Sequence changes in a minibinder against a glutaredoxin-like protein

The target is a glutaredoxin-like protein from Erysiphaceae.

Target sequence: MIHSVQRSIHSIRITLFTRVNCSLCVDAKKTLAEVQKIRPFEYREINVMDPESKDWRDIYEFDTPVECAKLSSHAQKLMHRFKSQDVVAKMVLVETKAG

Starting binder sequence: SKADEEEAARIARSLMYALSFGDPEHARESAARRLKALRRVAKKVSRSVLRRDVRAQIEVIRKRWSPGNEVAQSVIRELEEIIQ

Co-folded model of the target and the binder:
């Protein structure tokens, strides 16, 4: 139970833009799972090839995986190849700007 | 085919998303992936349709990015090569 309000209890939303048959996307999911063990975030996954995702397909089809870390109105993006330290750095940056 | 023509136009229009990355290196990498895809589909599209759609996109890029933006200028040069 949380007894005090702290800005650190707000979770970043990380949206991972993926497509099928994407080995880099598999790697990205593993990377995000590792980071989530040590730093909380809300995870959302969007398949850019879904018919409902036409706008996302136009933007990201060629750059998947794309990771967008967002808190409030602030966002930071990683694309294609990234590691746990890159994910953490972007999370820290978005927290700093929102804070 | 008509599907190929629409795909080529879609890929050409998508180059603006690559150029919208703040980091020039990521912009170059994204643009390179899109230009490669465009070259592949361009082989299946009539030259007149390809030229029309690619020239339109070149003008969009020229209006949105300054002549000093080297990634944008490189993309324009590659698009001109594709429609030669």
């Amino acid at each position: 139970m949380i007894h005090s309000v702290q800005r650190s209890i707000h979770s970043i939303r990380i949206t991972l833009f993926t497509r099928v048959n994407c080995s880099l996307c598999v790697d990205a999911k593993k990377t995000l799972a590792e980071v989530q063990k040590i730093r909380p975030f809300e995870y959302r996954e969007i398949n850019v090839m879904d018919p409902e995702s036409k706008d996302w397909r136009d933007i990201y089809e060629f750059d998947t995986p794309v990771e967008c870390a967002k808190l409030s109105s602030h966002a930071q993006k990683l694309m294609h190849r990234f590691k746990s330290q890159d994910v953490v750095a972007k999370m820290v940056l978005v927290e700093t700007k929102a804070g | 085919s008509k599907a190929d023509e629409e795909e080529a136009a879609r890929i050409a229009r998508s180059l603006m998303y690559a150029l919208s990355f703040g980091d020039p290196e990521h912009a170059r990498e994204s643009a390179a992936r899109r230009l490669k895809a465009l070259r592949r589909v361009a082989k299946k599209v009539s030259r007149s349709v390809l030229r029309r759609d690619v020239r339109a996109q070149i003008e969009v890029i020229r209006k949105r990015w300054s002549p000093g933006n080297e990634v944008a200028q490189s993309v324009i040069r590659e698009l001109e090569e594709i429609i030669q």

Every structure and every effect on binding described here comes from computation, not experiment.

1. Within the binder, N to D at position 69 sharply lowers predicted affinity. N69 sits in a loop and has no steady contact with the target, yet with the added negative charge no reliable complex is modelled. The contacts don't explain this.

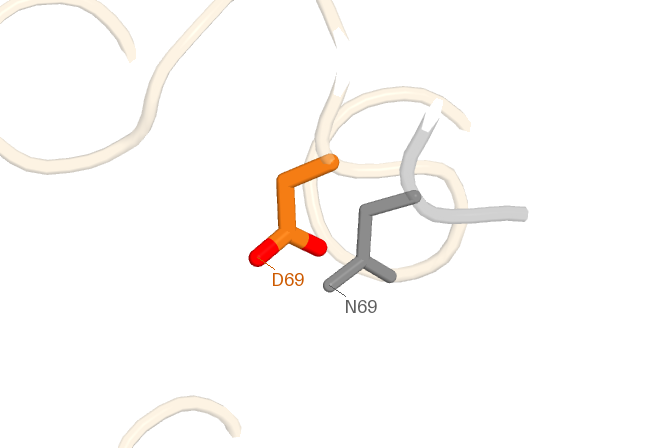
N to D at binder position 69, with no target residue near enough to draw; close-ups show old side chains in gray, new ones in orange and target residues in blue. Here and below, any dashes link polar atoms that lie close in one sampled model; only those that persist from model to model count as bonds in the text.

2. Introduced together, Y to I at position 17, F to L at 21 and H to D at 26 severely impair predicted binding. In the starting binder, Y17 on helix 1 rests against target D58 and I59, while F21 and H26 both touch target M79. Three rings go at once and the placement becomes uncertain, with no single mutation yet to blame.

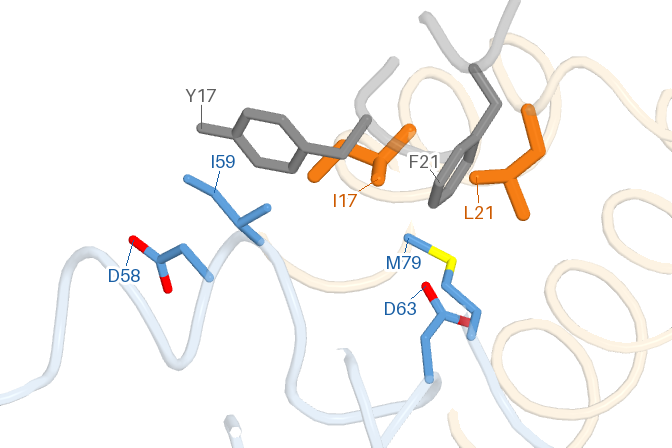
Y to I at 17 and F to L at 21, with target D58, I59, D63 and M79.

3. Benchmarked against the running best, the candidate with just F to L at position 21 and H to D at 26 ranks higher for predicted binding. L21 still packs against target M79, so a smaller hydrophobic side chain seems sufficient, while D26 on helix 2 makes no steady contact in this model. Both carry forward. The comparison also ties candidate 2's loss to I17, in that sequence.

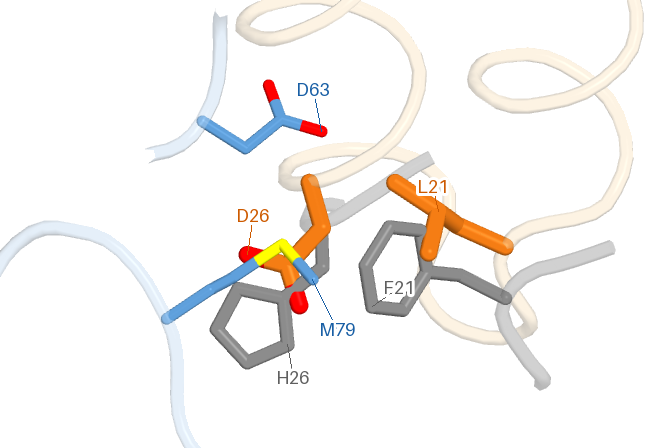
F to L at 21 and H to D at 26, with target D63 and M79.

4. Here's the deal with E to F at position 7, L to I at 21 and R to K at 34: predicted binding is far worse, with no convincing complex. E7 had a salt bridge to target R57, and L21 touched target M79. R34 hydrogen-bonds to the target's I59 backbone, packs against its F62 and pairs with its D63. Lysine keeps the charge but may be unable to do all three jobs.

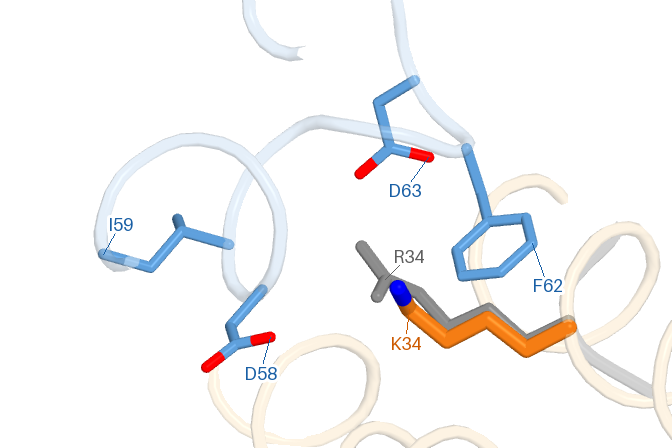
R to K at 34, overlaid on the earlier pose, with target D58, I59, F62 and D63.

5. E to Q at position 7 with Y to Q at 17 greatly weakens predicted binding, leaving the pose unresolved. Q7 removes a like charge near target E61 but also gives up the salt bridge to target R57. Q17 puts a polar amide where a ring covered target I59. Either could matter.

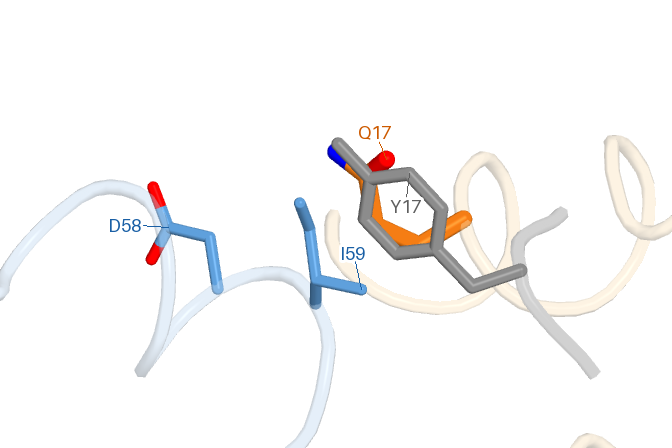
Y to Q at 17, with target D58 and I59.

6. Changing R to K at position 10, Y to L at 17 and S to N at 30 cuts predicted affinity heavily. Binder R10 had salt bridges to target D58 and E61, Y17 lay against the target's D58 and I59, and S30 hydrogen-bonded to its D63. The replacements keep some of that chemistry but alter its geometry, and no dependable pose emerges.

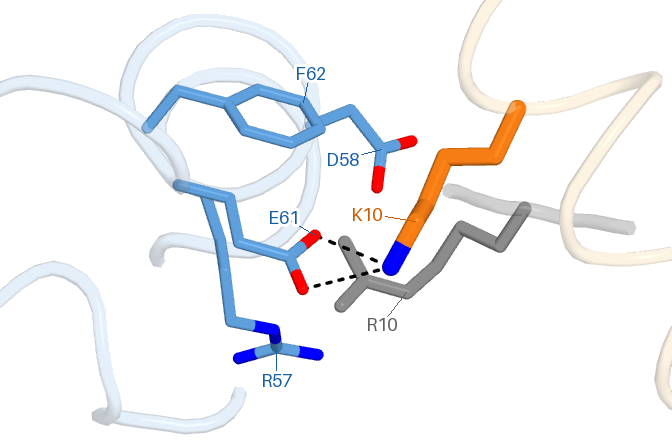
R to K at 10, with target R57, D58, E61 and F62.

7. When introduced into this binder, S to G at position 1, P to T at 24 and S to A at 48 improve predicted binding. None of these two loop positions and one helix 3 position steadily touches the target, before or after. Elsewhere, binder E29 gains packing on target H80 and a salt bridge to target R81, while binder R33 trades its salt bridge with target D63 for a hydrogen bond to the T64 backbone. Helix 2 may be seated differently. All three carry forward.

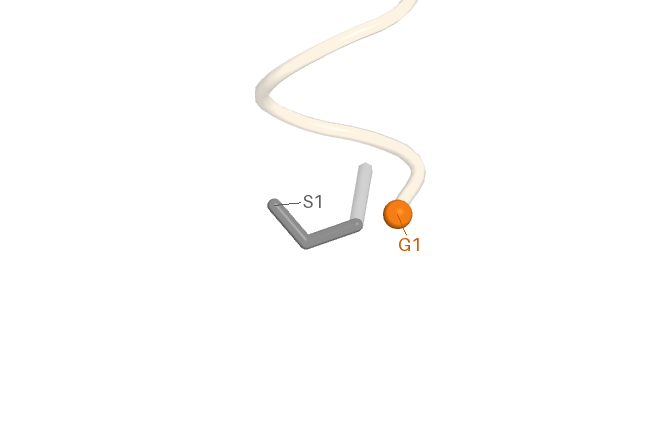
S to G at 1, with no target residue near enough to draw.

8. Against the running best, I to N at position 11 ranks far lower for predicted binding, and the binder has no trustworthy placement. I11, on helix 1, packed against target F62. Since this mutation comes alone, it is good evidence that a polar amide is a poor substitute beside that aromatic ring.

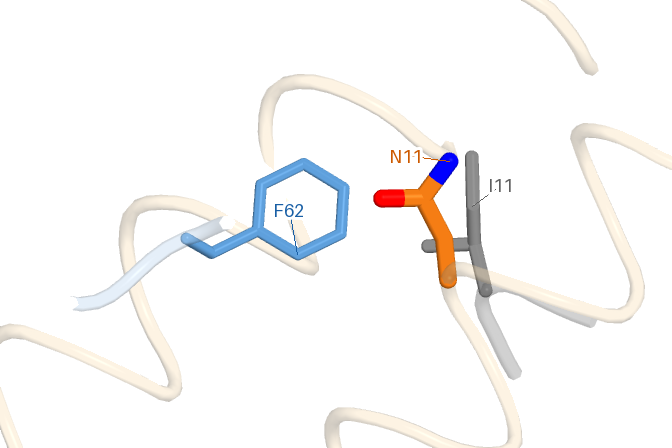
I to N at 11, overlaid on the earlier pose, with target F62.

9. Take R to K at position 10 with R to M at 34: the candidate is predicted to bind much worse, without a clear pose. Methionine could still lie against target F62, but cannot reproduce R34's salt bridge to target D63 or its hydrogen bond to the I59 backbone. Shortening R10, which pairs with target E61, may contribute too.

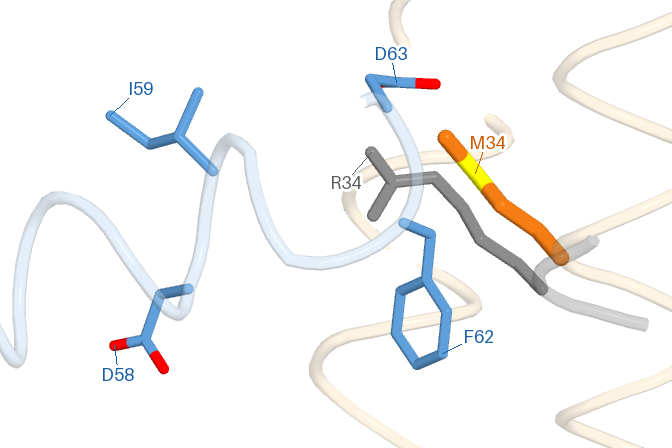
R to M at 34, overlaid on the earlier pose, with target D58, I59, F62 and D63.

10. E to N at position 7 plus S to P at 30 drastically weakens predicted binding. E7's only interaction at this stage is an unfavorable closeness to target E61, which makes proline the likelier culprit. It removes S30's hydrogen bond to target D63 and may distort helix 2, though the model is too uncertain to show that.

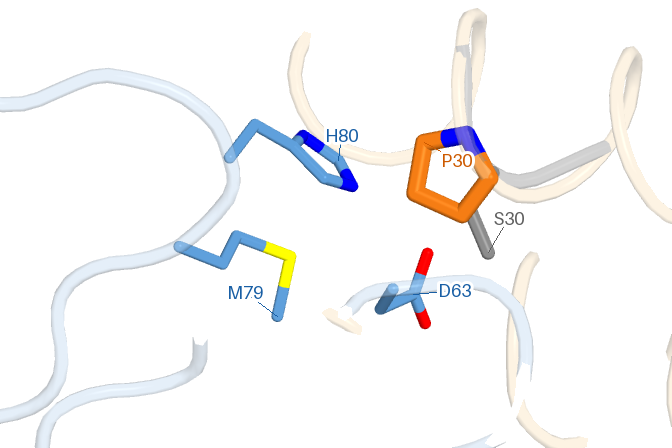
S to P at 30, overlaid on the earlier pose, with target D63, M79 and H80.

11. Within the binder, E to R at position 29 and S to R at 30 steeply reduce predicted affinity, and no firm pose remains. Reversing the charge at 29 would turn a salt bridge with target R81 into repulsion. An arginine at 30 might seem a match for target D63, but may be too bulky where serine made the hydrogen bond.

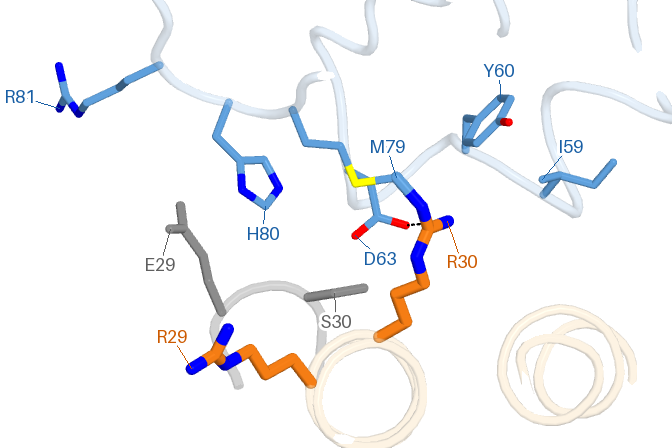
S to R at 30 and E to R at 29, with target I59, Y60, D63, M79, H80 and R81.

12. Introduced alone, Y to I at position 17 improves predicted binding and carries forward. I17 only grazes target D58 and I59, where tyrosine packed, and binder R33 no longer sits near the like charge of target R81. That relief may help. The same mutation hurt in candidate 2, so its effect apparently depends on the mutations added in candidate 7.

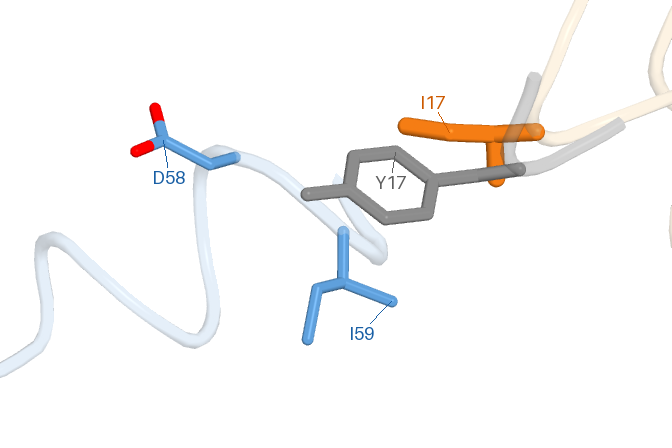
Y to I at 17, with target D58 and I59.

13. Benchmarked against the running best, I to V at position 17 with D to A at 26 ranks far lower for predicted binding. V17 does pack against target I59. However, D26 has by now settled against target M79 and H80, and alanine loses both contacts, while binder E29 also slips off H80. The damage plausibly lies around H80, although neither mutation is tested alone.

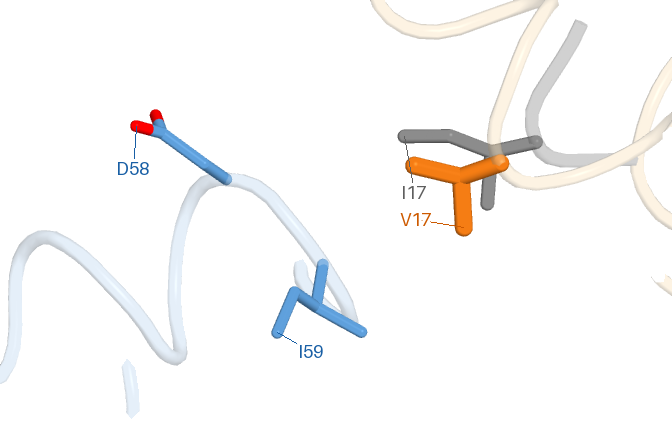
I to V at 17, with target D58 and I59.

14. As for L to W at position 21, E to Y at 29 and R to Y at 33, predicted binding is much worse and the pose unreliable. Tryptophan may crowd target M79, and Y29 cannot form a salt bridge with target R81. R33 had hydrogen-bonded to the target backbone at F62 and T64 while packing against F62 and H80, a combination tyrosine is unlikely to match.

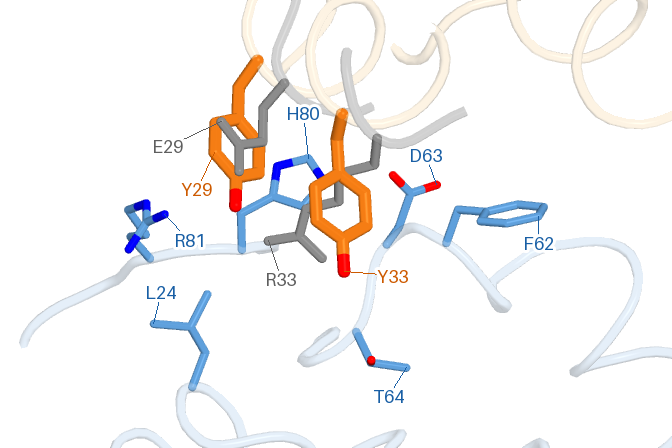
R to Y at 33 and E to Y at 29, overlaid on the earlier pose, with target L24, F62, D63, T64, H80 and R81.

15. R to K at position 10, E to H at 29 and R to L at 34 strongly weaken predicted binding. These binder residues formed salt bridges with target E61, R81 and D63, respectively. Only K10 keeps its charge, and losing two ion pairs could explain why no credible complex is modelled.

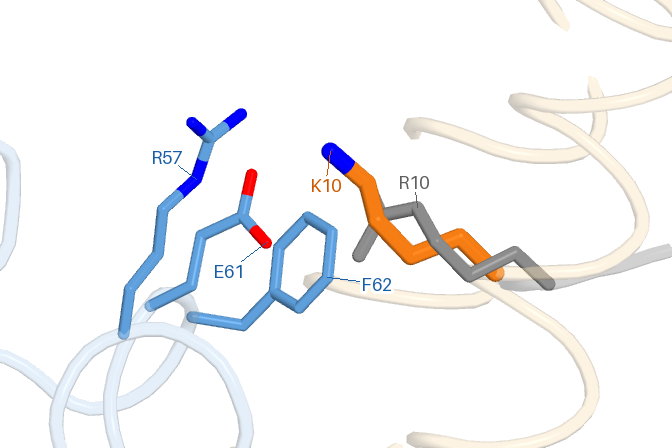
R to K at 10, overlaid on the earlier pose, with target R57, E61 and F62.

16. Changing R to K at position 10, S to I at 14 and R to Y at 34 lowers predicted affinity greatly, with no settled pose. Binder S14 only brushed target F62. I14 and Y34 offer that ring more hydrophobic surface, but may crowd it, and the salt bridge from 34 to target D63 is again forfeited.

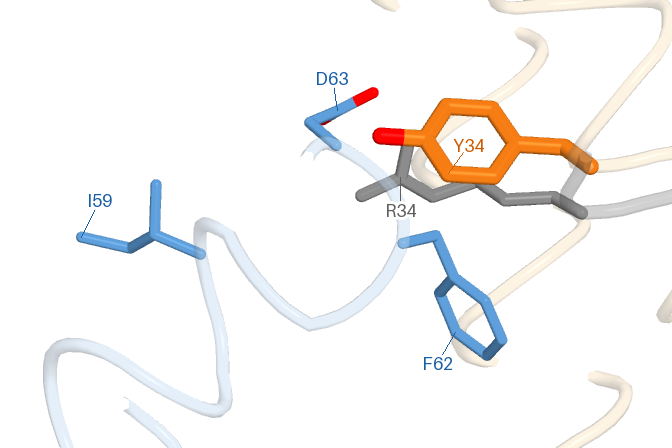
R to Y at 34, overlaid on the earlier pose, with target I59, F62 and D63.

17. When introduced into this binder, S to D at position 14 and D to N at 26 badly impair predicted binding and leave the placement in doubt. D14 would bring a negative charge beside target F62, in an already acidic stretch. N26 keeps roughly aspartate's shape but removes the charge next to target H80. Their effects can't be separated.

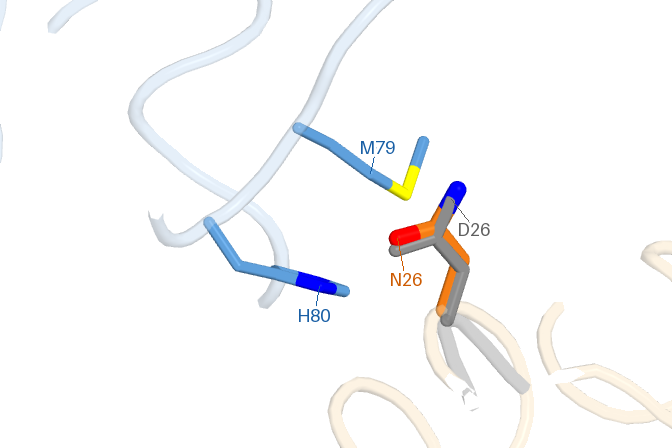
D to N at 26, overlaid on the earlier pose, with target M79 and H80.

The best design overall is candidate 12, which has a confidently modelled interface and is predicted to bind far better than the start. It carries G1, I17, L21, T24, D26 and A48.

Final binder sequence: GKADEEEAARIARSLMIALSLGDTEDARESAARRLKALRRVAKKVSRAVLRRDVRAQIEVIRKRWSPGNEVAQSVIRELEEIIQ

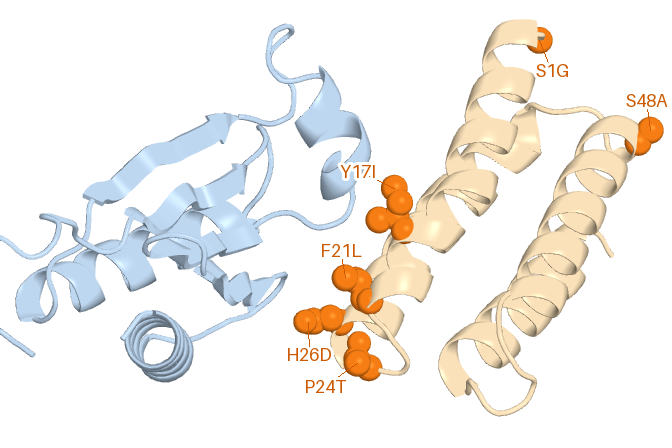
The final complex, with the target pale blue, the binder pale orange and side chains that differ from the start as orange spheres.

The predictions favor a binder that engages two patches of this target. At the largely acidic stretch from D58 to T64, binder helix 2 does most of the work: arginines at 33 and 34 pack against target F62 and hydrogen-bond to the backbone, R34 and a small hydroxyl at 30 engage target D63, and a small A37 rests on F62. On helix 1, they favor arginine at 10 for target E61, a hydrophobic residue at 11 and, in the final sequence, isoleucine at 17. At the target's M79, H80 and R81 patch, they favor a mid-sized hydrophobic residue at 21 and acidic ones at 26 and 29.

They disfavor asparagine at 11 and aspartate at 69, each tested alone. Replacing the interface arginines, even with lysine, removing the charge at 26 or 29, putting proline or a larger residue at 30, and changing S14 also look risky, though those mutations were only tried in combinations.